Reading a series of minibinder mutations against UPF0102 protein IPV69_10020

The target is the bacterial UPF0102 protein IPV69_10020.

Target sequence: MSWIRNLFTPGTPTDAMGDRGENLAARHLRDNGYKIISRNFRCDAGEIDIIARDGTTIVFVEVKTRSYDDPTPEEQVNAAKQHKLTKAGKIYLSRYGIPQPPARFDIVAIVWPQGRDPIIRHTPHAFQATF

Starting binder sequence: MTRAQQTLAHIRSMQENFLQDVRNGRAEPSDVAFFLREYREAKRQLLGRLAAGKEKPSELYAALDALERLRADVVAEGEELARR

Co-folded model of the target and the binder:
Amino acid sequence: MSWIRNLFTPGTPTDAMGDRGENLAARHLRDNGYKIISRNFRCDAGEIDIIARDGTTIVFVEVKTRSYDDPTPEEQVNAAKQHKLTKAGKIYLSRYGIPQPPARFDIVAIVWPQGRDPIIRHTPHAFQATF
Amino acid sequence: MTRAQQTLAHIRSMQENFLQDVRNGRAEPSDVAFFLREYREAKRQLLGRLAAGKEKPSELYAALDALERLRADVVAEGEELARR
């Protein structure tokens, strides 16, 4: 995985690491039987990093990539972000008639220390819809 | 980004991910049906924006043309899957 180490050369911006982390998350999801619907979904309420299907269930995925694990990437998906994700998820689901498909929110955390292999943690059902 | 651009970008991303599944041998006929459902909703949204005078007509017609090309490519791949 030599191209992954190049992301962590001195001067690599956080956005570049985040883009590479999102690619790893998408691969992880596909390897675990998910179908990727869309990436970087944008609407007036915000953005969703990955929308996937787990069977008939729509899965909204927040990807959080960090070079450290204290605080954990998962802890950094705060209530404000959860609220924005919930609103964006509802906008996506509004394209369905009745009944809407079941849906959930997952977090894929990636801990990627400079010069080392990434650690991927997938938390299904990471939070409930909030307002 | 305009809402028309957001709508087209979503379907473009769906096609890209579907085609990746085709290349990896993971695509199924039900993926085509799912795409076509999303395509129909996207088309409805763009036509609604045109009727409501939102984006410039030239932008909306270009988005509708792009949307149709995305649909055609996915349908062609779906026909190949059905021949397996």
């Amino acid at each position: 995985m030599s191209w992954i180490r190049n992301l962590f050369t001195p001067g690599t911006p956080t956005d570049a690491m985040g883009d590479r982390g999102e690619n790893l998350a998408a691969r992880h999801l596909r390897d675990n039987g998910y179908k990727i619907i869309s990436r970087n979904f944008r609407c007036d309420a915000g953005e969703i990093d990955i929308i996937a299907r787990d069977g008939t269930t729509i899965v909204f995925v927040e990807v959080k990539t960090r070079s450290y694990d204290d605080p954990t990437p998962e802890e950094q998906v705060n209530a404000a972000k959860q609220h924005k994700l919930t609103k964006a998820g509802k906008i996506y689901l509004s394209r369905y008639g009745i009944p809407q498909p079941p849906a959930r929110f997952d977090i894929v955390a990636i801990v990627w220390p400079q010069g080392r292999d990434p650690i991927i943690r997938h938390t299904p059902h990471a939070f409930q819809a909030t307002f | 980004m305009t809402r028309a651009q957001q709508t087209l970008a979503h379907i473009r991303s769906m096609q890209e991910n579907f085609l990746q599944d085709v290349r990896n041998g993971r695509a199924e006929p039900s993926d085509v049906a799912f795409f076509l459902r999303e395509y129909r909703e996207a088309k409805r949204q763009l036509l609604g924006r045109l009727a409501a005078g939102k984006e410039k007509p030239s932008e909306l017609y270009a988005a509708l043309d792009a949307l149709e090309r995305l649909r055609a490519d996915v349908v062609a791949e779906g026909e190949e899957l059905a021949r397996r």

All structures and outcomes here are computed predictions, with no binding measurement behind them.

The first step is Glu41→Ile in the binder's second helix, where the glutamate lies against target Arg95. The mutation is predicted to be helpful and joins the running best. Isoleucine rests on the same arginine, and binder Ser13 gains a hydrogen bond to target Ser38. A nonpolar side chain may be a better match for the hydrocarbon stem of Arg95.

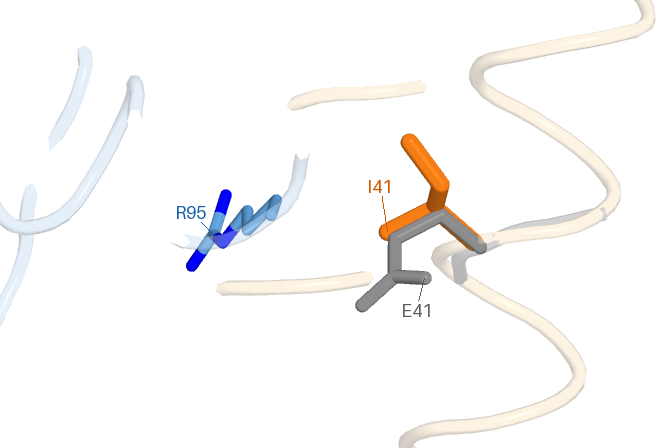
Glu41→Ile beside target Arg95, with the old binder overlaid on the new pose, the old side chain gray, the new one orange and the target residue blue. These views use one predicted model apiece and draw its polar contacts as dashes; the description keeps to bonds found in a majority of the models.

Next comes Ala9→Ile in the first helix, at a position with no lasting target contact. Computed binding goes down sharply, so alanine stays. Isoleucine meets target Leu7, other binder residues pick up target Trp3 and Ile4, and binder Gln6 loses target Arg42. The added hydrophobic bulk may draw the target's N-terminal segment into an unfavorable arrangement.

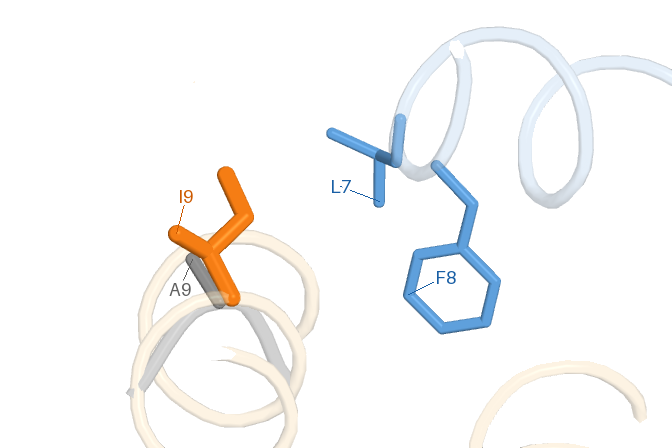
Ala9→Ile with target Leu7 and Phe8.

Arg26→Gln alters the binder's loop. The arginine lies against target Arg30, hydrogen-bonds to its backbone and forms a salt bridge with target Asp31, while its own backbone bonds to target Lys35. The mutation is predicted to be harmless, but brings no gain and is not kept. Only the backbone bond to Lys35 survives, suggesting that the side-chain contacts add little overall.

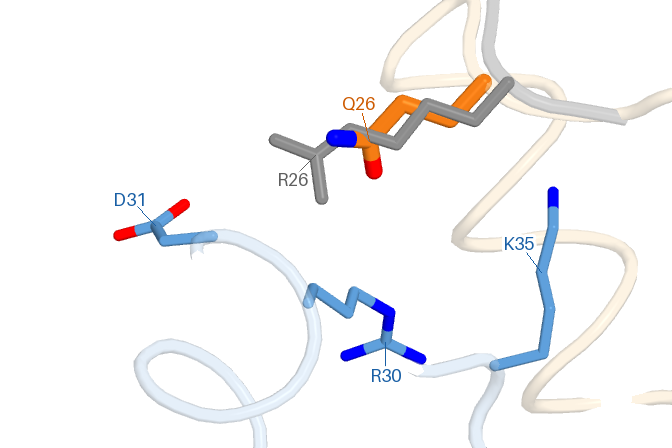
Arg26→Gln with target Arg30, Asp31 and Lys35.

Arg26→Tyr replaces the same arginine, with the same three partners. This variant ranks lower and is dropped. Tyrosine touches target Arg30, hydrogen-bonds to target Asp31 and keeps the backbone bond. Since glutamine gives up the salt bridge without penalty, the likelier problem is fitting a rigid ring into this loop.

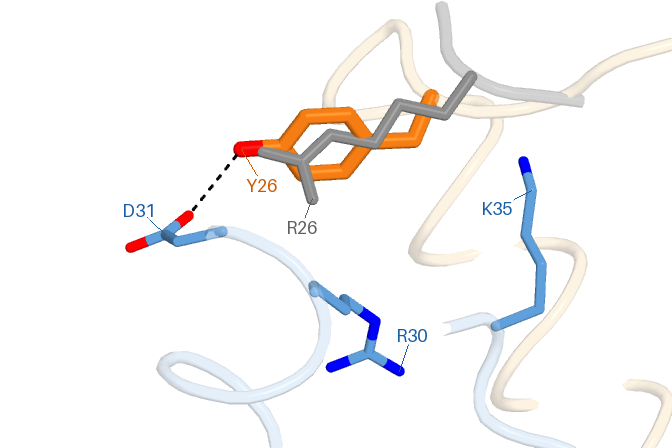
Arg26→Tyr with target Arg30, Asp31 and Lys35.

Asn24→Glu changes a first-helix residue that has no consistent partner on the target. The predicted effect is positive, and Glu24 is carried forward. It forms a salt bridge with target Arg27, while binder Arg26 ends up near that same arginine and stops leaning on target Arg30. Either the negative charge or the longer reach could be responsible.

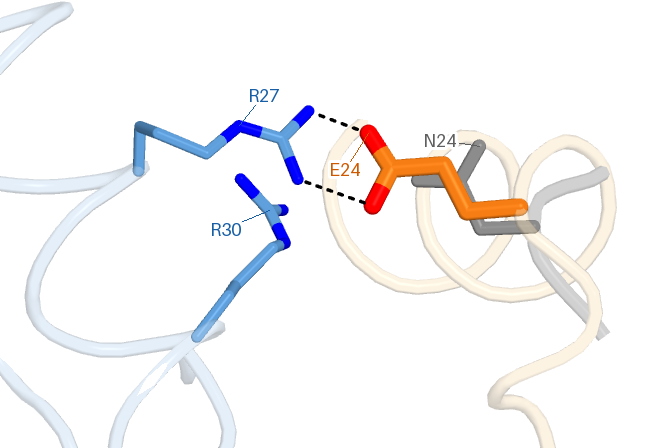
Asn24→Glu with target Arg27 and Arg30.

In the middle of the first helix, Met14→Trp replaces a side chain that rests on target Ile37. Computed binding goes down, and methionine stays. Tryptophan still touches Ile37, but nearby packing shifts: target Ser38 gains binder His10 and loses binder Ser13, and binder Gln6 leaves target Arg42. The large indole probably fits less easily than a flexible methionine.

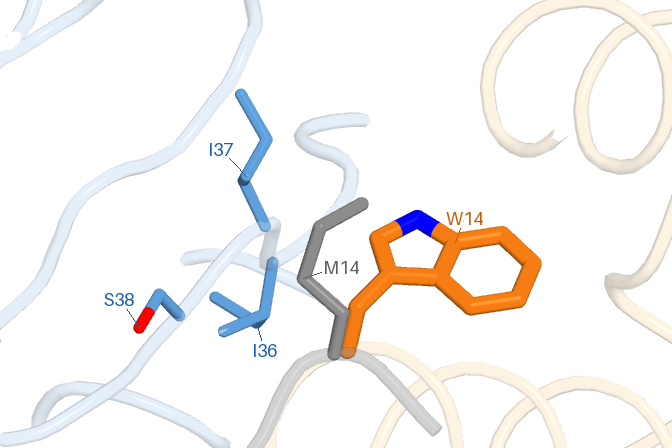
Met14→Trp with target Ile36, Ile37 and Ser38.

One turn along, Asn17→Arg replaces a residue that hydrogen-bonds to target Arg30 and touches target Ile36. It is predicted to be very harmful and is rejected. The binder can no longer be placed reliably, so there are no new contacts to interpret. Repulsion from target Arg30 and Arg39 is a plausible cause.

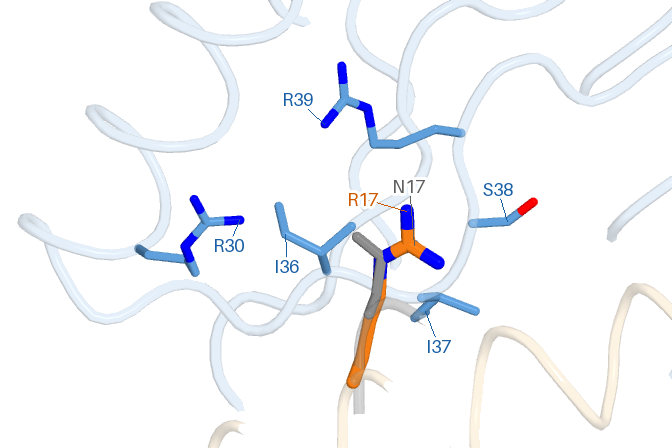
Asn17→Arg with target Arg30 and Ile36 through Arg39.

Glu28→Tyr changes a binder loop residue that only grazes target Lys35. Computed binding is essentially unchanged, and the running best keeps glutamate. Tyrosine makes equally little contact with the lysine, so this position is probably too peripheral for the swap to matter.

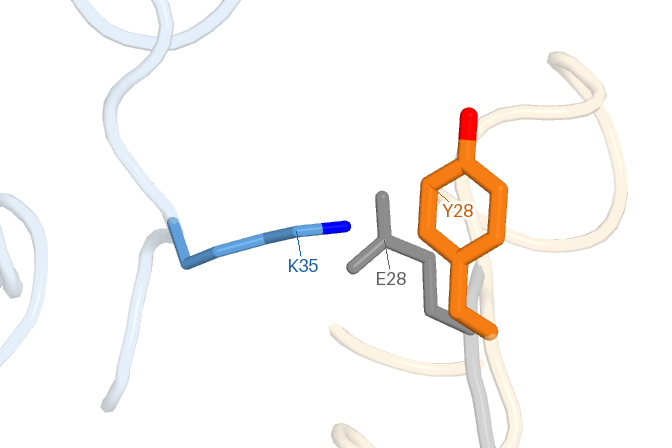
Glu28→Tyr with target Lys35.

In the second helix, Phe34→Glu replaces a ring that lies across target Ile37 and Arg53. The predicted effect is negative, so phenylalanine remains. Glutamate makes a salt bridge with Arg53 but loses the packing. A charge pair apparently cannot repay the loss of nonpolar cover over these strand residues.

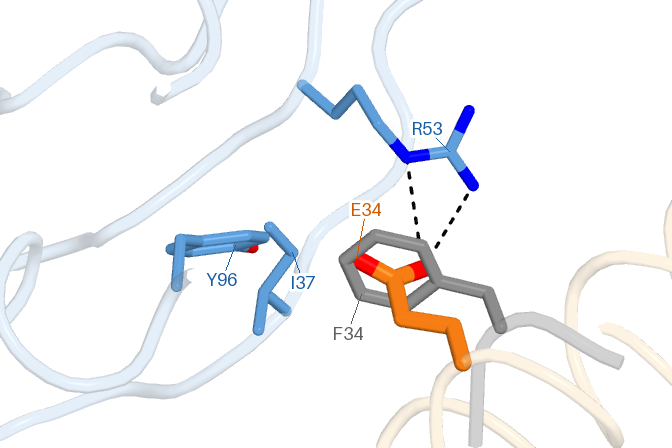
Phe34→Glu with target Ile37, Arg53 and Tyr96.

Glu24→Gln returns to the binder residue now paired with target Arg27. The variant ranks about level, and Glu24 stays. The salt bridge disappears and glutamine just brushes target Arg30, which regains contacts with binder Gln20 and Arg26. Binder Arg26 also moves away from the like charge of Arg27. These shifts may compensate, or the advantage over asparagine may owe more to length than to charge.

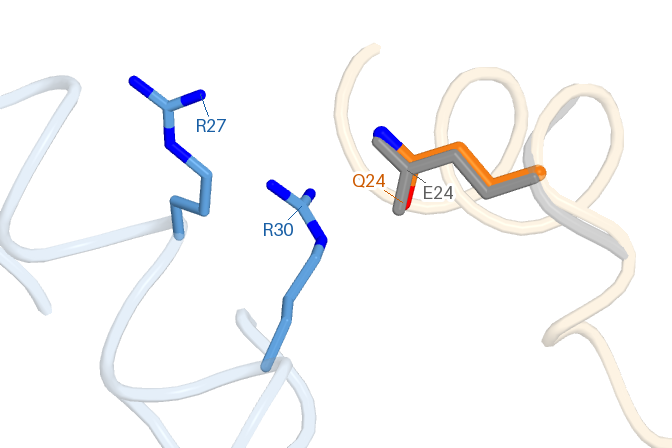
Glu24→Gln with target Arg27 and Arg30.

Asp31→Lys reverses a charge in the binder's second helix, where the aspartate sits against target Lys35 and forms salt bridges with both it and target Arg53. Computed binding goes down steeply, and the mutation is discarded. No trustworthy model of the complex emerges. The likely reason is that attraction to two basic residues has become repulsion.

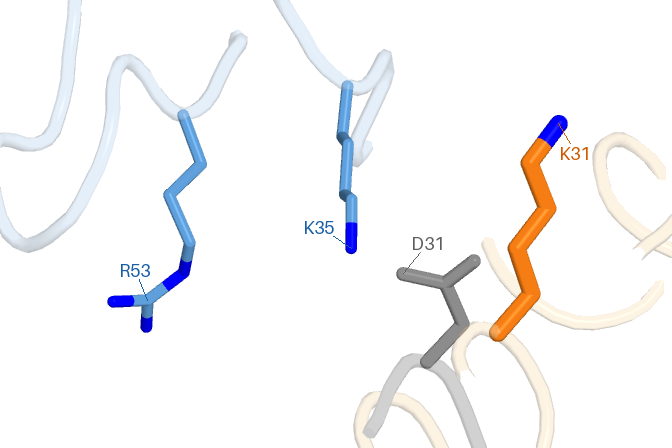
Binder Asp31→Lys with target Lys35 and Arg53.

Near the binder's N-terminus, Arg3→Gly removes a side chain that pairs with target Asp44. This is predicted to be harmless, though it is not carried forward. Glycine has no stable contact with the target. The salt bridge probably contributes little, as is common for charge pairs at the watery edge of an interface.

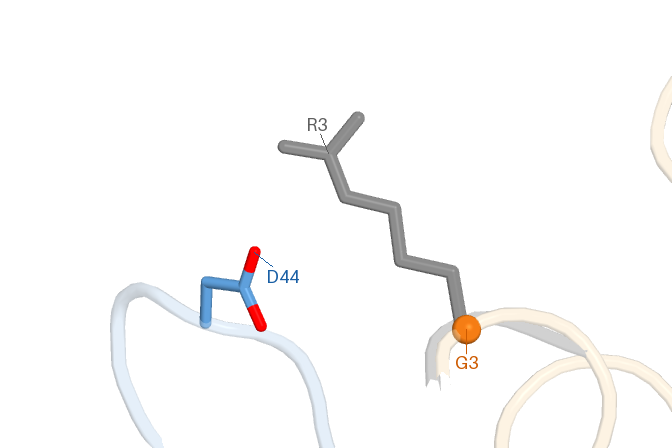
Arg3→Gly with target Asp44.

The next step is Gln6→Met, where the first helix meets target Arg42 and Cys43. The variant ranks higher and becomes the running best. Methionine touches the same two residues, so no new partner explains the gain. It may simply cover them at less cost, having no polar amide to strip of water.

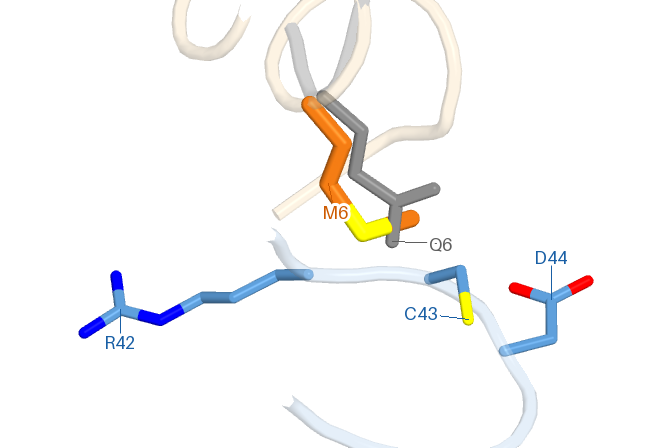
Gln6→Met with target Arg42, Cys43 and Asp44.

Asn17→Tyr revisits the asparagine that contacts target Arg30 and Ile36. The predicted effect is neutral, and asparagine is retained. Tyrosine lies against target Arg30, Ile36 and Arg39 and hydrogen-bonds to Arg39, while binder His10, Met14 and Glu24 also gain contacts. A busier interface evidently need not rank higher. The tolerance for a large ring also suggests that arginine's problem here is charge more than size.

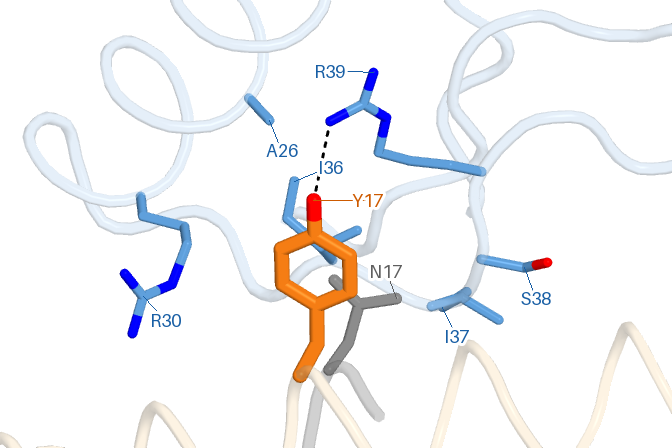
Asn17→Tyr with target residues including Arg30, Ile36 and Arg39.

Gln45→Glu changes a second-helix residue that is only just in touch with target Arg95. Computed binding holds steady, so the running best is unchanged. Glutamate does form a salt bridge with Arg95, but the attraction may be offset by the cost of taking water from both charges.

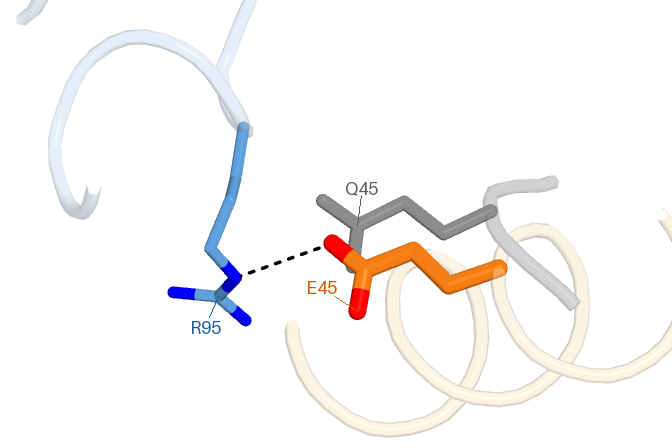
Gln45→Glu with target Arg95.

Asp31→Ala trims the binder aspartate that bridges target Lys35 and Arg53. The variant ranks far lower, and aspartate stays. Alanine makes no sustained contact, and although binder Glu28 now touches Lys35 and pairs with Arg53, it does not make up the loss. Since alanine adds no positive charge, the carboxylate itself appears to be needed at this position.

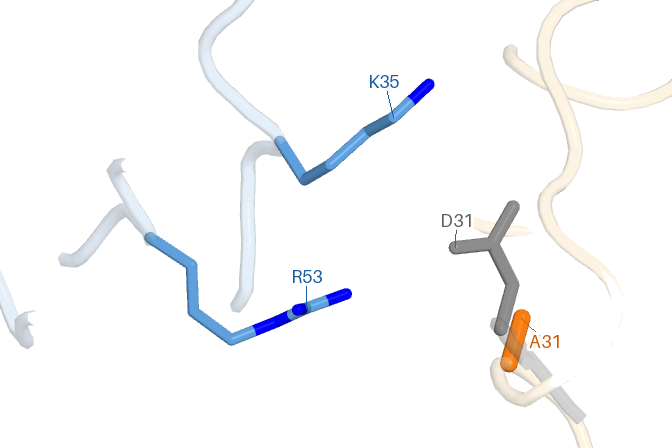
Binder Asp31→Ala with target Lys35 and Arg53.

Glu38→Thr shortens a second-helix residue that, in the running best, hydrogen-bonds to target Tyr92 and Tyr96. Computed binding goes up, and threonine is kept. It nestles against Tyr96, which binder His10 now also reaches. Target Arg95 loses binder Ile41 and meets binder Arg3, despite their like charges. A smaller, uncharged residue may let the helices settle around Tyr96 well enough to outweigh the lost hydrogen bonds.

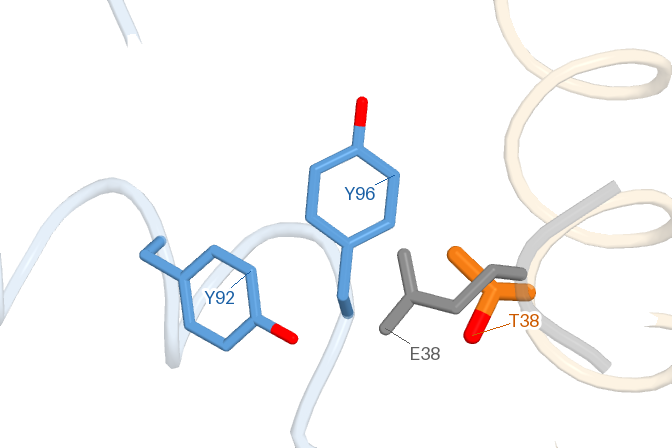
Glu38→Thr with target Tyr92 and Tyr96.

Gln45→Lys replaces a glutamine that now hydrogen-bonds to the backbone of target Arg95. The predicted effect is strongly negative, and glutamine remains. Lysine puts a positive charge close to Arg95, which trades binder Arg3 for Ile41. Binder His10 loses target Tyr96, and binder Gln5 picks up target Trp3. As glutamine and glutamate are both tolerated, repulsion probably unsettles this patch.

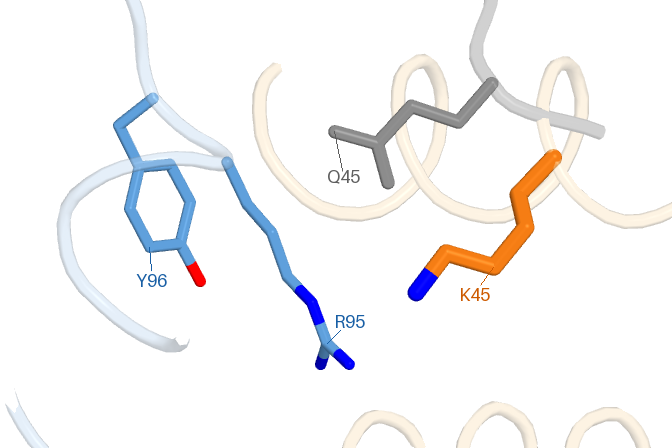
Gln45→Lys with target Arg95 and Tyr96.

His10→Met changes a first-helix residue that hydrogen-bonds to target Ser38 and sits among target Phe41, Tyr92 and Tyr96. It is predicted to be severely harmful and is not kept. The modelled placement becomes too uncertain to read contacts from. Histidine offers both a flat ring and a good hydrogen-bonding group, and methionine presumably cannot stand in for that combination.

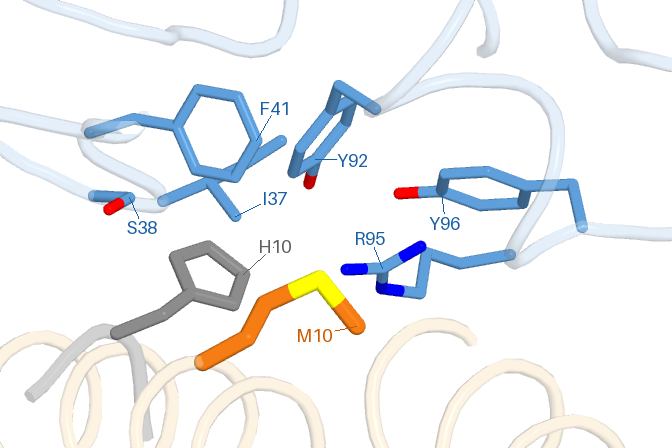
His10→Met with target residues including Ser38, Phe41, Tyr92 and Tyr96.

The best design overall carries Gln6→Met, Asn24→Glu, Glu38→Thr and Glu41→Ile. It ranks far higher than the start, and its interface is predicted with confidence.

Final binder sequence: MTRAQMTLAHIRSMQENFLQDVREGRAEPSDVAFFLRTYRIAKRQLLGRLAAGKEKPSELYAALDALERLRADVVAEGEELARR

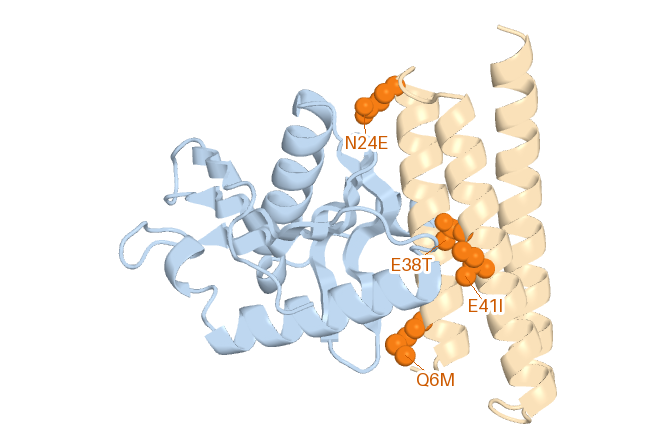
The final complex, with the target pale blue, the binder pale orange and the side chains that differ from the start as orange spheres.

The predictions favor a binder built around Asp31 and His10. Position 31 needs its acid for target Lys35 and Arg53, and position 10 appears to need a polar ring that bonds to target Ser38 while fitting among the target's aromatics. Over target Ile37, they favor nonpolar cover of suitable size, with binder Met14 preferred to tryptophan and Phe34 to glutamate.

Around that core, computed binding benefits from uncharged packing residues: binder Met6 on target Arg42 and Cys43, and binder Thr38 and Ile41, which both finish against target Tyr96. Binder position 24 does about equally well with glutamate or glutamine. Outlying salt bridges seem to count for little, since removing one at binder position 3, 24 or 26, or adding one at 45, leaves the ranking about the same.

The predictions disfavor positive charge at binder positions 17, 31 and 45, all of which face basic target residues. They also disfavor a bulky hydrophobe in place of binder Ala9 and an aromatic ring at loop position 26.